# Designing a nanobody against a bacterial DUF1330 domain-containing protein

Target, a DUF1330 domain-containing protein: MAAYFIVDIEVNDPQMYEEYRKLVGPTLERYGGKFLARGGATETIEGDWRPKRLVMLEFEDADQFKRWYYSPEYSEAREIRFKASSARAILVEGIVEGI

Starting nanobody, numbered sequentially along the chain: QVQLVESGGGMVQPGGSLRLSCAASGFTFRYYVMSWVRRAPGKGPEWVSTIMGPEGTTYYADSVKGRFTISRDNAKNTLYLQMNSLKPEDTALYYCARGGYPPYDLRLYDHWGQGTQVTVSS

Folding the sequences together gives this model.
Amino acid sequence: MAAYFIVDIEVNDPQMYEEYRKLVGPTLERYGGKFLARGGATETIEGDWRPKRLVMLEFEDADQFKRWYYSPEYSEAREIRFKASSARAILVEGIVEGI
Amino acid sequence: QVQLVESGGGMVQPGGSLRLSCAASGFTFRYYVMSWVRRAPGKGPEWVSTIMGPEGTTYYADSVKGRFTISRDNAKNTLYLQMNSLKPEDTALYYCARGGYPPYDLRLYDHWGQGTQVTVSS
Repeated sequence: MAAYFIVDIEVNDPQMYEEYRKLVGPTLERYGGKFLARGGATETIEGDWRPKRLVMLEFEDADQFKRWYYSPEYSEAREIRFKASSARAILVEGIVEGI
Repeated sequence: QVQLVESGGGMVQPGGSLRLSCAASGFTFRYYVMSWVRRAPGKGPEWVSTIMGPEGTTYYADSVKGRFTISRDNAKNTLYLQMNSLKPEDTALYYCARGGYPPYDLRLYDHWGQGTQVTVSS
């Protein structure tokens, strides 16, 4: 079943974060990740959650997400993101359908 | 510079226990997959156990399930392996390694320690 990586990012160093952004795309292409949202506008409908920069990624399944997230390629990019920003992130399992 | 330094090996009788430690530095430890891999005399490397970051999900080779417990202290950048009910076949050089996913694929491990020797004999 598909897996969704949802990240709420607060960018602290925009210049360094842009360096990260240049690196992440090729890693996602290699490991089959797709952007579903990439810092688009958000509107709070209920509660008090106000995301700073919301990113949503889709992977074929949770195993494929883990192959990407823990890959050498993404790990190098991820260290830059840690220096440039803070984030809260989750992996969400999609609905079960016949594939 | 990524560094992994193992300690805690030694000689122990069958049925005994040892606790291995691995001090990590040069990377954001809590977010990396960390594993123990062993190499017995005359044999190739064998994956032993993995702990994922940061949720801490653990995986074990069948040969060590129920006897070994992997853990990590992310505040101290330290990986541990508690080894109980040790057998002669556990005799090996034990390596701390930083890996990828799936954890049993040793080709995905990019940094290794020097290893610590565990010897189980009467």

All structures and outcomes here are computed predictions, and real binding may differ.

## CDR1 and CDR2 along the target's helices

Round 1. The starting nanobody is the first template, the best design so far on which replacements are made. Its Y31 rests against target F82. If Y31A were adopted, would it be worth keeping?

Result: Not especially; predicted binding barely changes, and the template stays. A31 still touches F82 and gains a backbone hydrogen bond to target R78, while neighboring contacts rearrange. A large ring seems dispensable here.

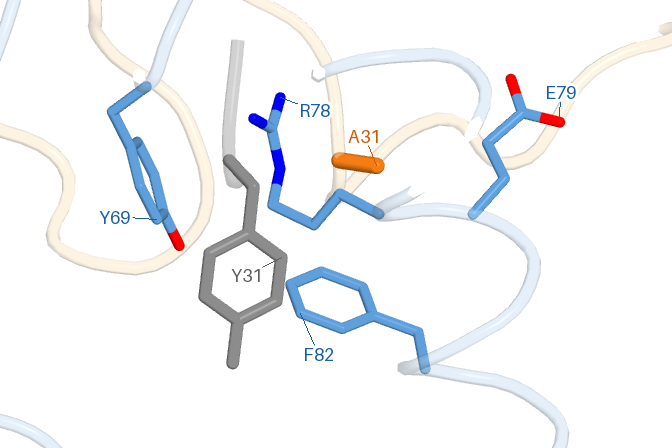
Y31A near target R78 and F82, with the old side chain gray, the new one orange and target residues blue. Throughout, dashed lines are the polar contacts of just the one model drawn; the text counts only contacts that most of the models share.

Round 2. Binder T28 hydrogen-bonds to target E79 and touches F82, while binder G53 and P102 graze target Y70 and R67, respectively. Say we introduce T28F/G53Y/P102W. Gain, loss, or no real change?

Result: A large predicted loss. The nanobody has no reliable placement on the target. Three bulky rings may crowd the interface, but their effects cannot be separated.

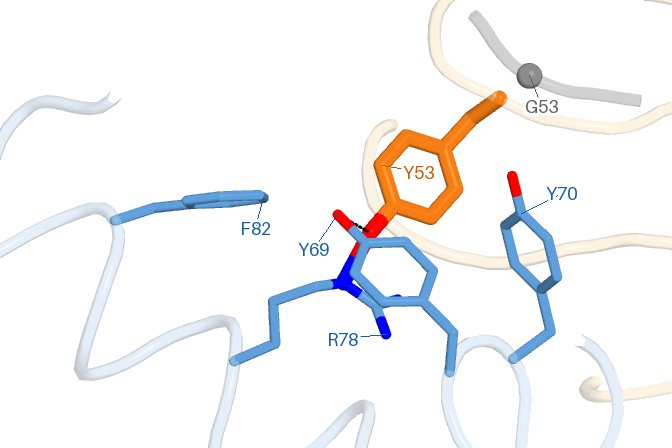
G53Y with target Y69, Y70, R78 and F82.

Round 3. Binder G53 only brushes target Y70. True or false: G53E strengthens binding?

Result: False; predicted binding is essentially unchanged, so G53 stays. E53 makes a backbone hydrogen bond to Y70. The position apparently has room for glutamate but gains little from it.

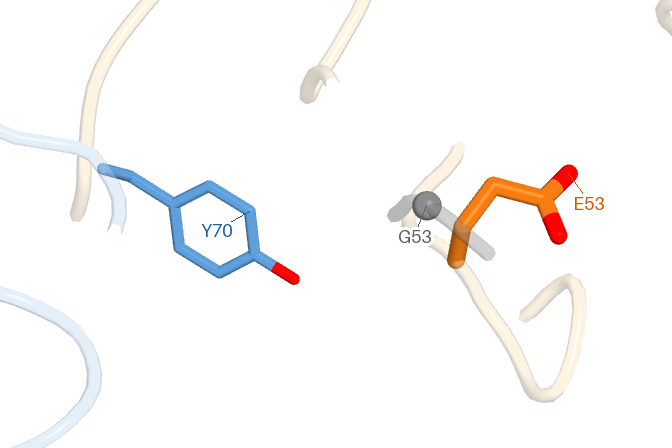
G53E beside target Y70.

Round 4. Binder Y32 lies against target S75 and E79, hydrogen-bonding to the latter. Would Y32E be worth keeping?

Result: No, expected binding declines sharply, and no dependable bound arrangement emerges. A likely reason is repulsion, since a negative charge replaces a hydrogen-bond donor beside the acidic E79.

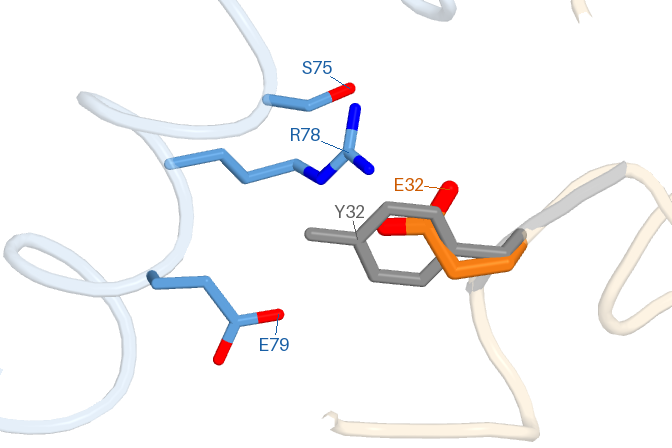
Y32E laid onto the template's pose, with target S75, R78 and E79.

## CDR3 and the target surface from D63 to P72

Round 5. Binder Y101 hydrogen-bonds to target D63 and nestles against D63, K66 and R67. Binder T28 engages target E79 and F82, while binder D110 has no steady partner. Say we build T28S/Y101W/D110H. Gain, loss, or no real change?

Result: Loss, and a large one in the prediction. The complex is too uncertain to show new contacts. Removing the Y101 hydroxyl may contribute, though this round cannot single it out.

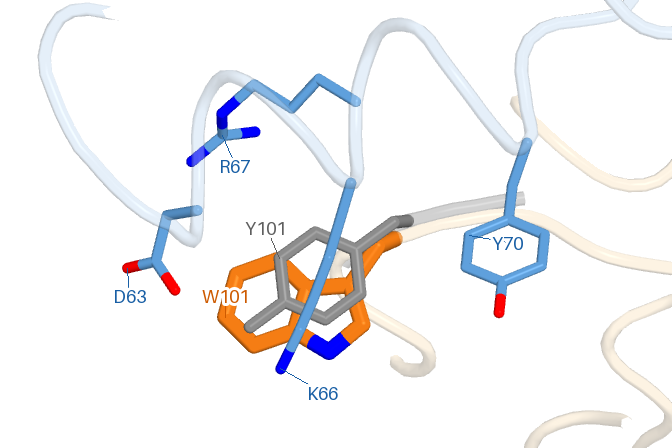
Y101W laid onto the template's pose, with target D63, K66 and R67.

Round 6. Binder G53 skims target Y70, binder Y59 has no consistent contact, and binder Y101 meets target D63, K66 and R67. True or false: G53F/Y59N/Y101F strengthens binding?

Result: False; modelled binding gets much weaker, with no trustworthy placement. Phenylalanine keeps the ring at 101 but lacks the hydroxyl to bond with D63. That is one plausible cause among three changes.

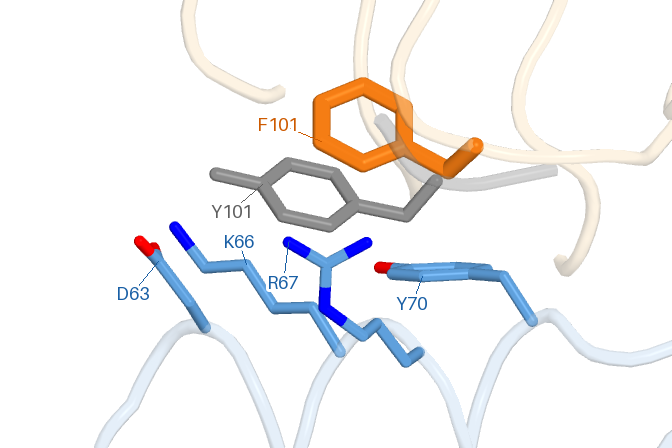
Y101F overlaid on the template's pose, with target D63, K66 and R67.

Round 7. Binder Y31 touches target F82, binder Y101 bonds to target D63, and binder P102 grazes target R67. If Y31W/Y101F/P102E were adopted, would it be worth keeping?

Result: No, predicted binding falls steeply, and the binding geometry is unresolved. Y101F again comes under suspicion, although losing the proline could also loosen CDR3.

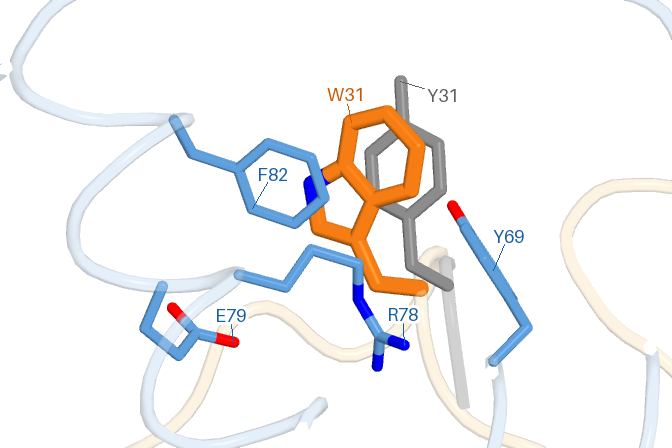
Y31W overlaid on the template's pose, with target Y69, R78 and F82.

Round 8. Binder Y101 sits against target D63, K66 and R67. Say we make Y101W alone. Gain, loss, or no real change?

Result: A predicted loss, without a reliable bound structure. Being aromatic seems insufficient here: tryptophan is larger and probably cannot reproduce tyrosine's hydrogen bond to D63.

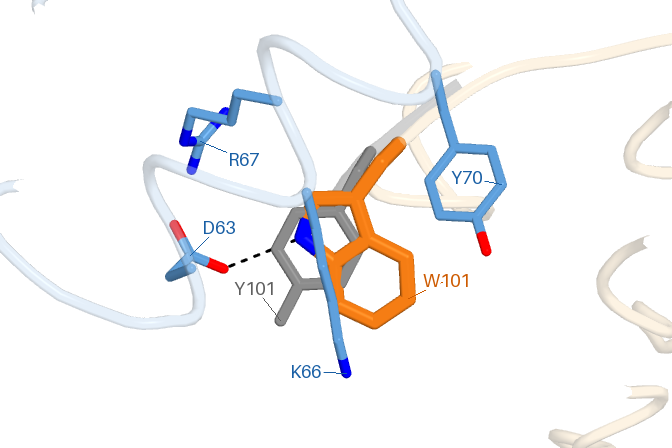
Y101W with target D63, K66, R67 and Y70.

Round 9. Binder D110 makes no steady contact with the target. True or false: D110F strengthens binding?

Result: True, predicted binding improves, and this design becomes the template. F110 rests on target P72, and binder Y32 now touches and hydrogen-bonds to target R78. Aromatic rings pair well with proline, so phenylalanine probably covers a nonpolar patch that aspartate leaves unused.

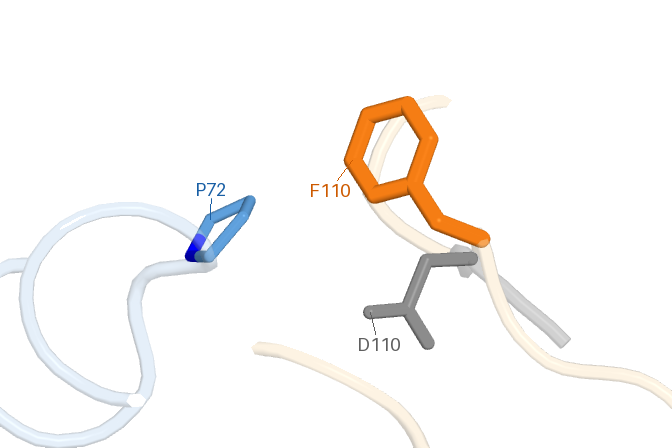
D110F beside target P72.

Round 10. In this template, binder Y101 bonds to target D63 and also contacts K66, R67 and Y70. Would Y101M be worth adopting?

Result: No, computed binding declines greatly, and the nanobody's position becomes uncertain. Flexible methionine offers neither a flat ring nor a hydroxyl, a combination this site appears to prefer.

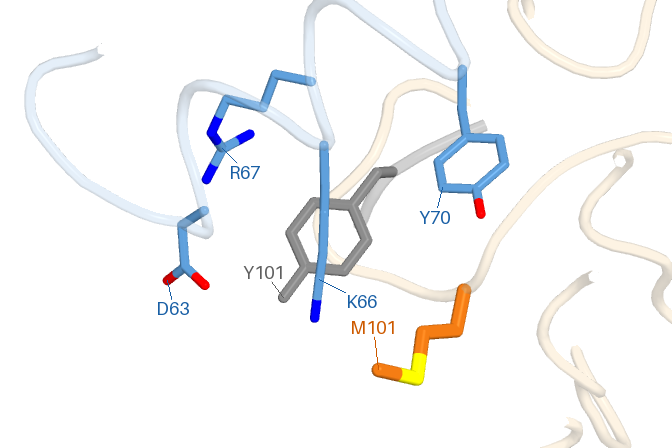
Y101M laid onto the template's pose, with target D63, K66, R67 and Y70.

Round 11. Binder F27 brushes target E79, binder Y31 touches target F82, and binder Y101 occupies the site around target D63. Say we engineer F27L/Y31R/Y101N. Gain, loss, or no real change?

Result: A large expected loss, with no convincing docked arrangement. Asparagine can hydrogen-bond but is probably too short to stand in for Y101. The CDR1 replacements may add to the cost.

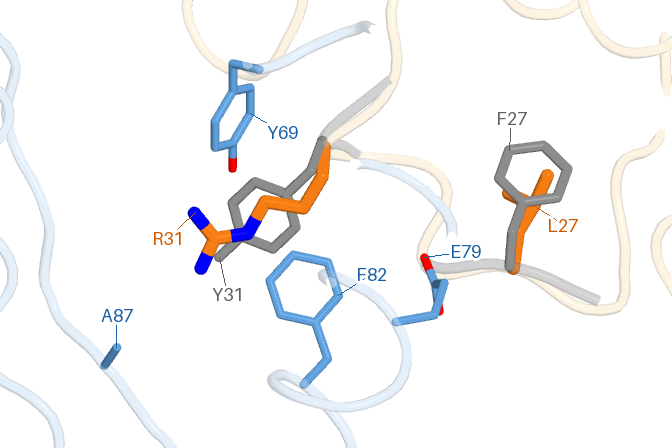
Y31R and F27L overlaid on the template's pose, with target Y69, E79 and F82.

## CDR1 and CDR2 facing target K66, Y70 and E79

Round 12. Binder Y31 contacts target F82, while binder V33 and M52 both lean on target Y70. True or false: Y31F/V33L/M52E strengthens binding?

Result: True, modelled binding improves, and all three replacements enter the template. F31 and L33 keep the contacts with F82 and Y70, while E52 forms a salt bridge with target K66. Pairing opposite charges is an attractive explanation, but a better nonpolar fit could also contribute.

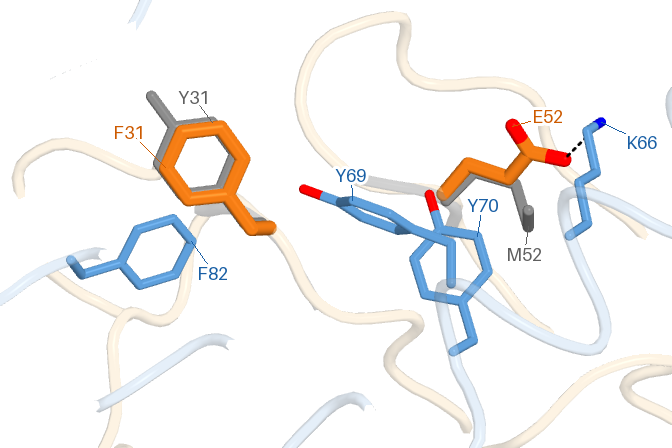
Y31F and M52E with target K66, Y70 and F82.

Round 13. Binder T28 bonds to target E79 and touches F82. Binder Y32 bonds to target R78 and E79 and touches S75, while binder E52 pairs with target K66. Would T28D/Y32F/E52I be worth keeping?

Result: No, predicted binding drops sharply. D28 touches F82, F32 touches R78 and E79, and I52 meets target Y70, but the hydrogen bonds and salt bridge at these positions are gone. Their combined loss may be responsible, along with an acid placed near E79.

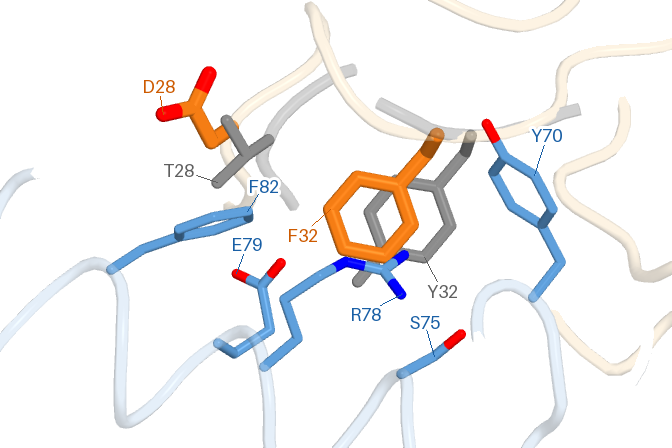
Y32F and T28D with target S75, R78, E79 and F82.

Round 14. Binder T28 bonds to target E79 and shares target F82 with binder F31, while binder L33 contacts target Y70. Say we introduce T28Y/F31I/L33Y. Gain, loss, or no real change?

Result: A large computed loss. Y28 keeps F82 but loses the bonds to E79, and binder Y32 leaves target S75. I31 touches target Y69, R78 and F82 and makes a backbone hydrogen bond to Y70, which binder Y33 and Y101 also touch. The added contacts apparently fail to compensate, perhaps because the T28 bonds matter more.

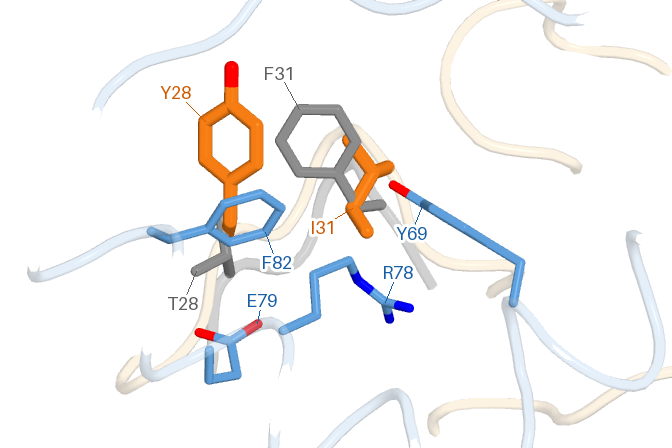
F31I and T28Y with target Y69, R78, E79 and F82.

Round 15. Binder Y32 lies against target S75, R78 and E79, hydrogen-bonding to the last two. True or false: Y32S strengthens binding?

Result: True, predicted binding improves, and S32 joins the template. Serine only grazes target Y70 and R78, and binder R98 now lies near R78, another positive charge. These contacts do not explain the gain. A small neutral residue may let the loop settle more comfortably, without the charge that Y32E brings near E79.

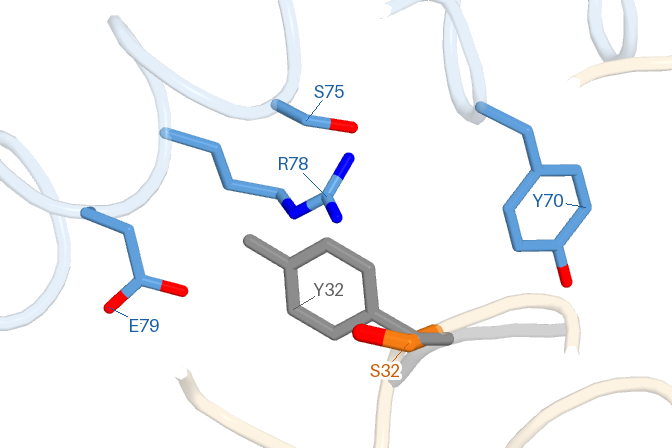
Y32S with target Y70, S75, R78 and E79.

## CDR3, CDR1 and the target's charged residues

Round 16. Binder P102 makes only glancing contact with target R67. If P102Y were adopted, would it be worth keeping?

Result: No, expected binding declines greatly. Y102 hydrogen-bonds to target D63 and R67 and leans on R67. Binder R98 gains a salt bridge to target E79, and binder E52 and F110 reach target Y70 and S75, respectively. However, the template's hydrogen bond from binder Y59 to target K66 disappears. The contacts alone hardly explain the decline; proline may hold CDR3 in a useful shape.

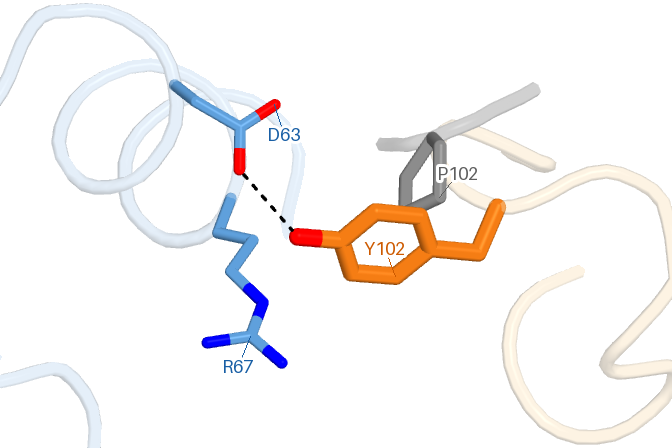
P102Y with target D63 and R67.

Round 17. Binder F31 and L33 contact target F82 and Y70, respectively, and binder R98 sits near the like-charged target R78. Say we build F31P/L33V/R98E. Gain, loss, or no real change?

Result: A large predicted loss, with no well-defined complex. Reversing the charge at 98 could relieve repulsion from R78 but introduce it with target E79, and proline may distort CDR1. No single replacement can be blamed.

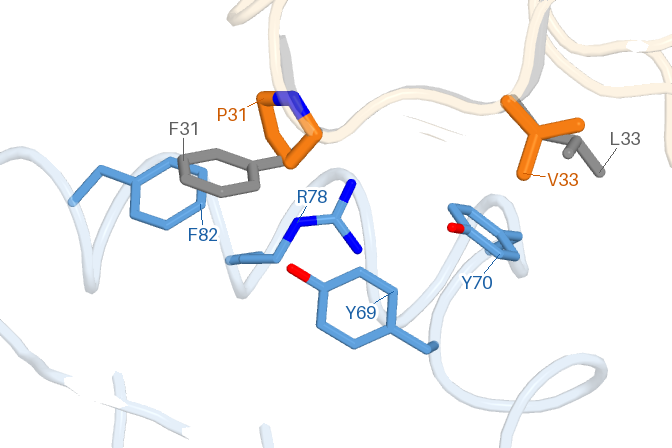
F31P and L33V laid onto the template's pose, with target Y70, R78 and F82.

Round 18. Binder Y101 bonds to target D63 and lies against the positively charged K66 and R67. True or false: Y101E strengthens binding?

Result: False; modelled binding gets much weaker, and the nanobody cannot be placed reliably. Despite the positive neighbors, glutamate probably repels D63, and it gives up the ring's broad contact surface.

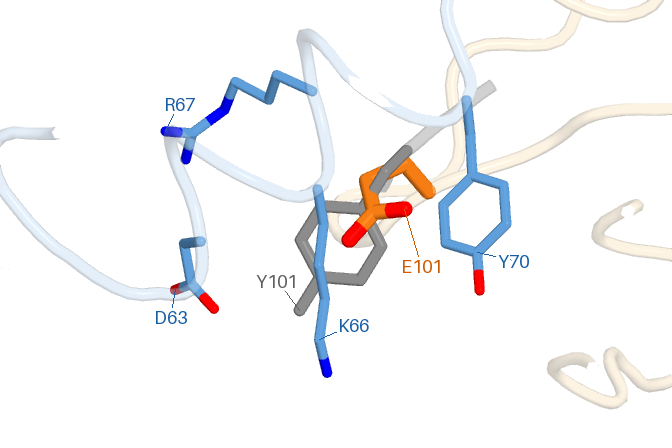
Y101E overlaid on the template's pose, with target D63, K66 and R67.

## The whole interface

The best design overall comes from round 15 and carries Y31F/Y32S/V33L/M52E/D110F. It is predicted to bind far better than the starting nanobody, and its interface is modelled with confidence.

Final sequence: QVQLVESGGGMVQPGGSLRLSCAASGFTFRFSLMSWVRRAPGKGPEWVSTIEGPEGTTYYADSVKGRFTISRDNAKNTLYLQMNSLKPEDTALYYCARGGYPPYDLRLYFHWGQGTQVTVSS

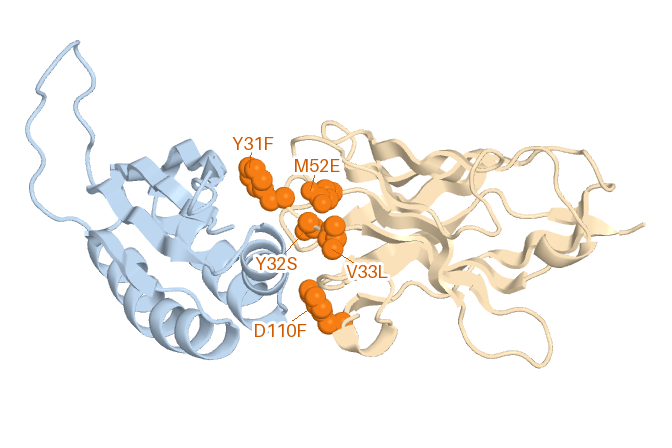
The final complex, with the target pale blue, the binder pale orange and side chains that differ from the start as orange spheres.

In CDR3, the predictions favor tyrosine at binder position 101, hydrogen-bonded to target D63 and lying against K66 and R67; every design that replaces it fares worse. They also favor phenylalanine at 110 over target P72, and keeping proline at 102.

In CDR1, they favor threonine at 28 for hydrogen bonds to target E79, and a small neutral serine at 32. Nonpolar F31 and L33 cover target F82 and Y70, though position 31 also tolerates alanine in the starting design. In CDR2, acidic E52 and the hydroxyl-bearing Y59 engage target K66. Support for T28, F31, L33, E52 and Y59 is less direct, resting on contacts and combined replacements.

The predictions argue against an acid at 32 or 101, a bulky ring at 102, and combinations that remove the T28 hydrogen bonds, even when new contacts appear elsewhere.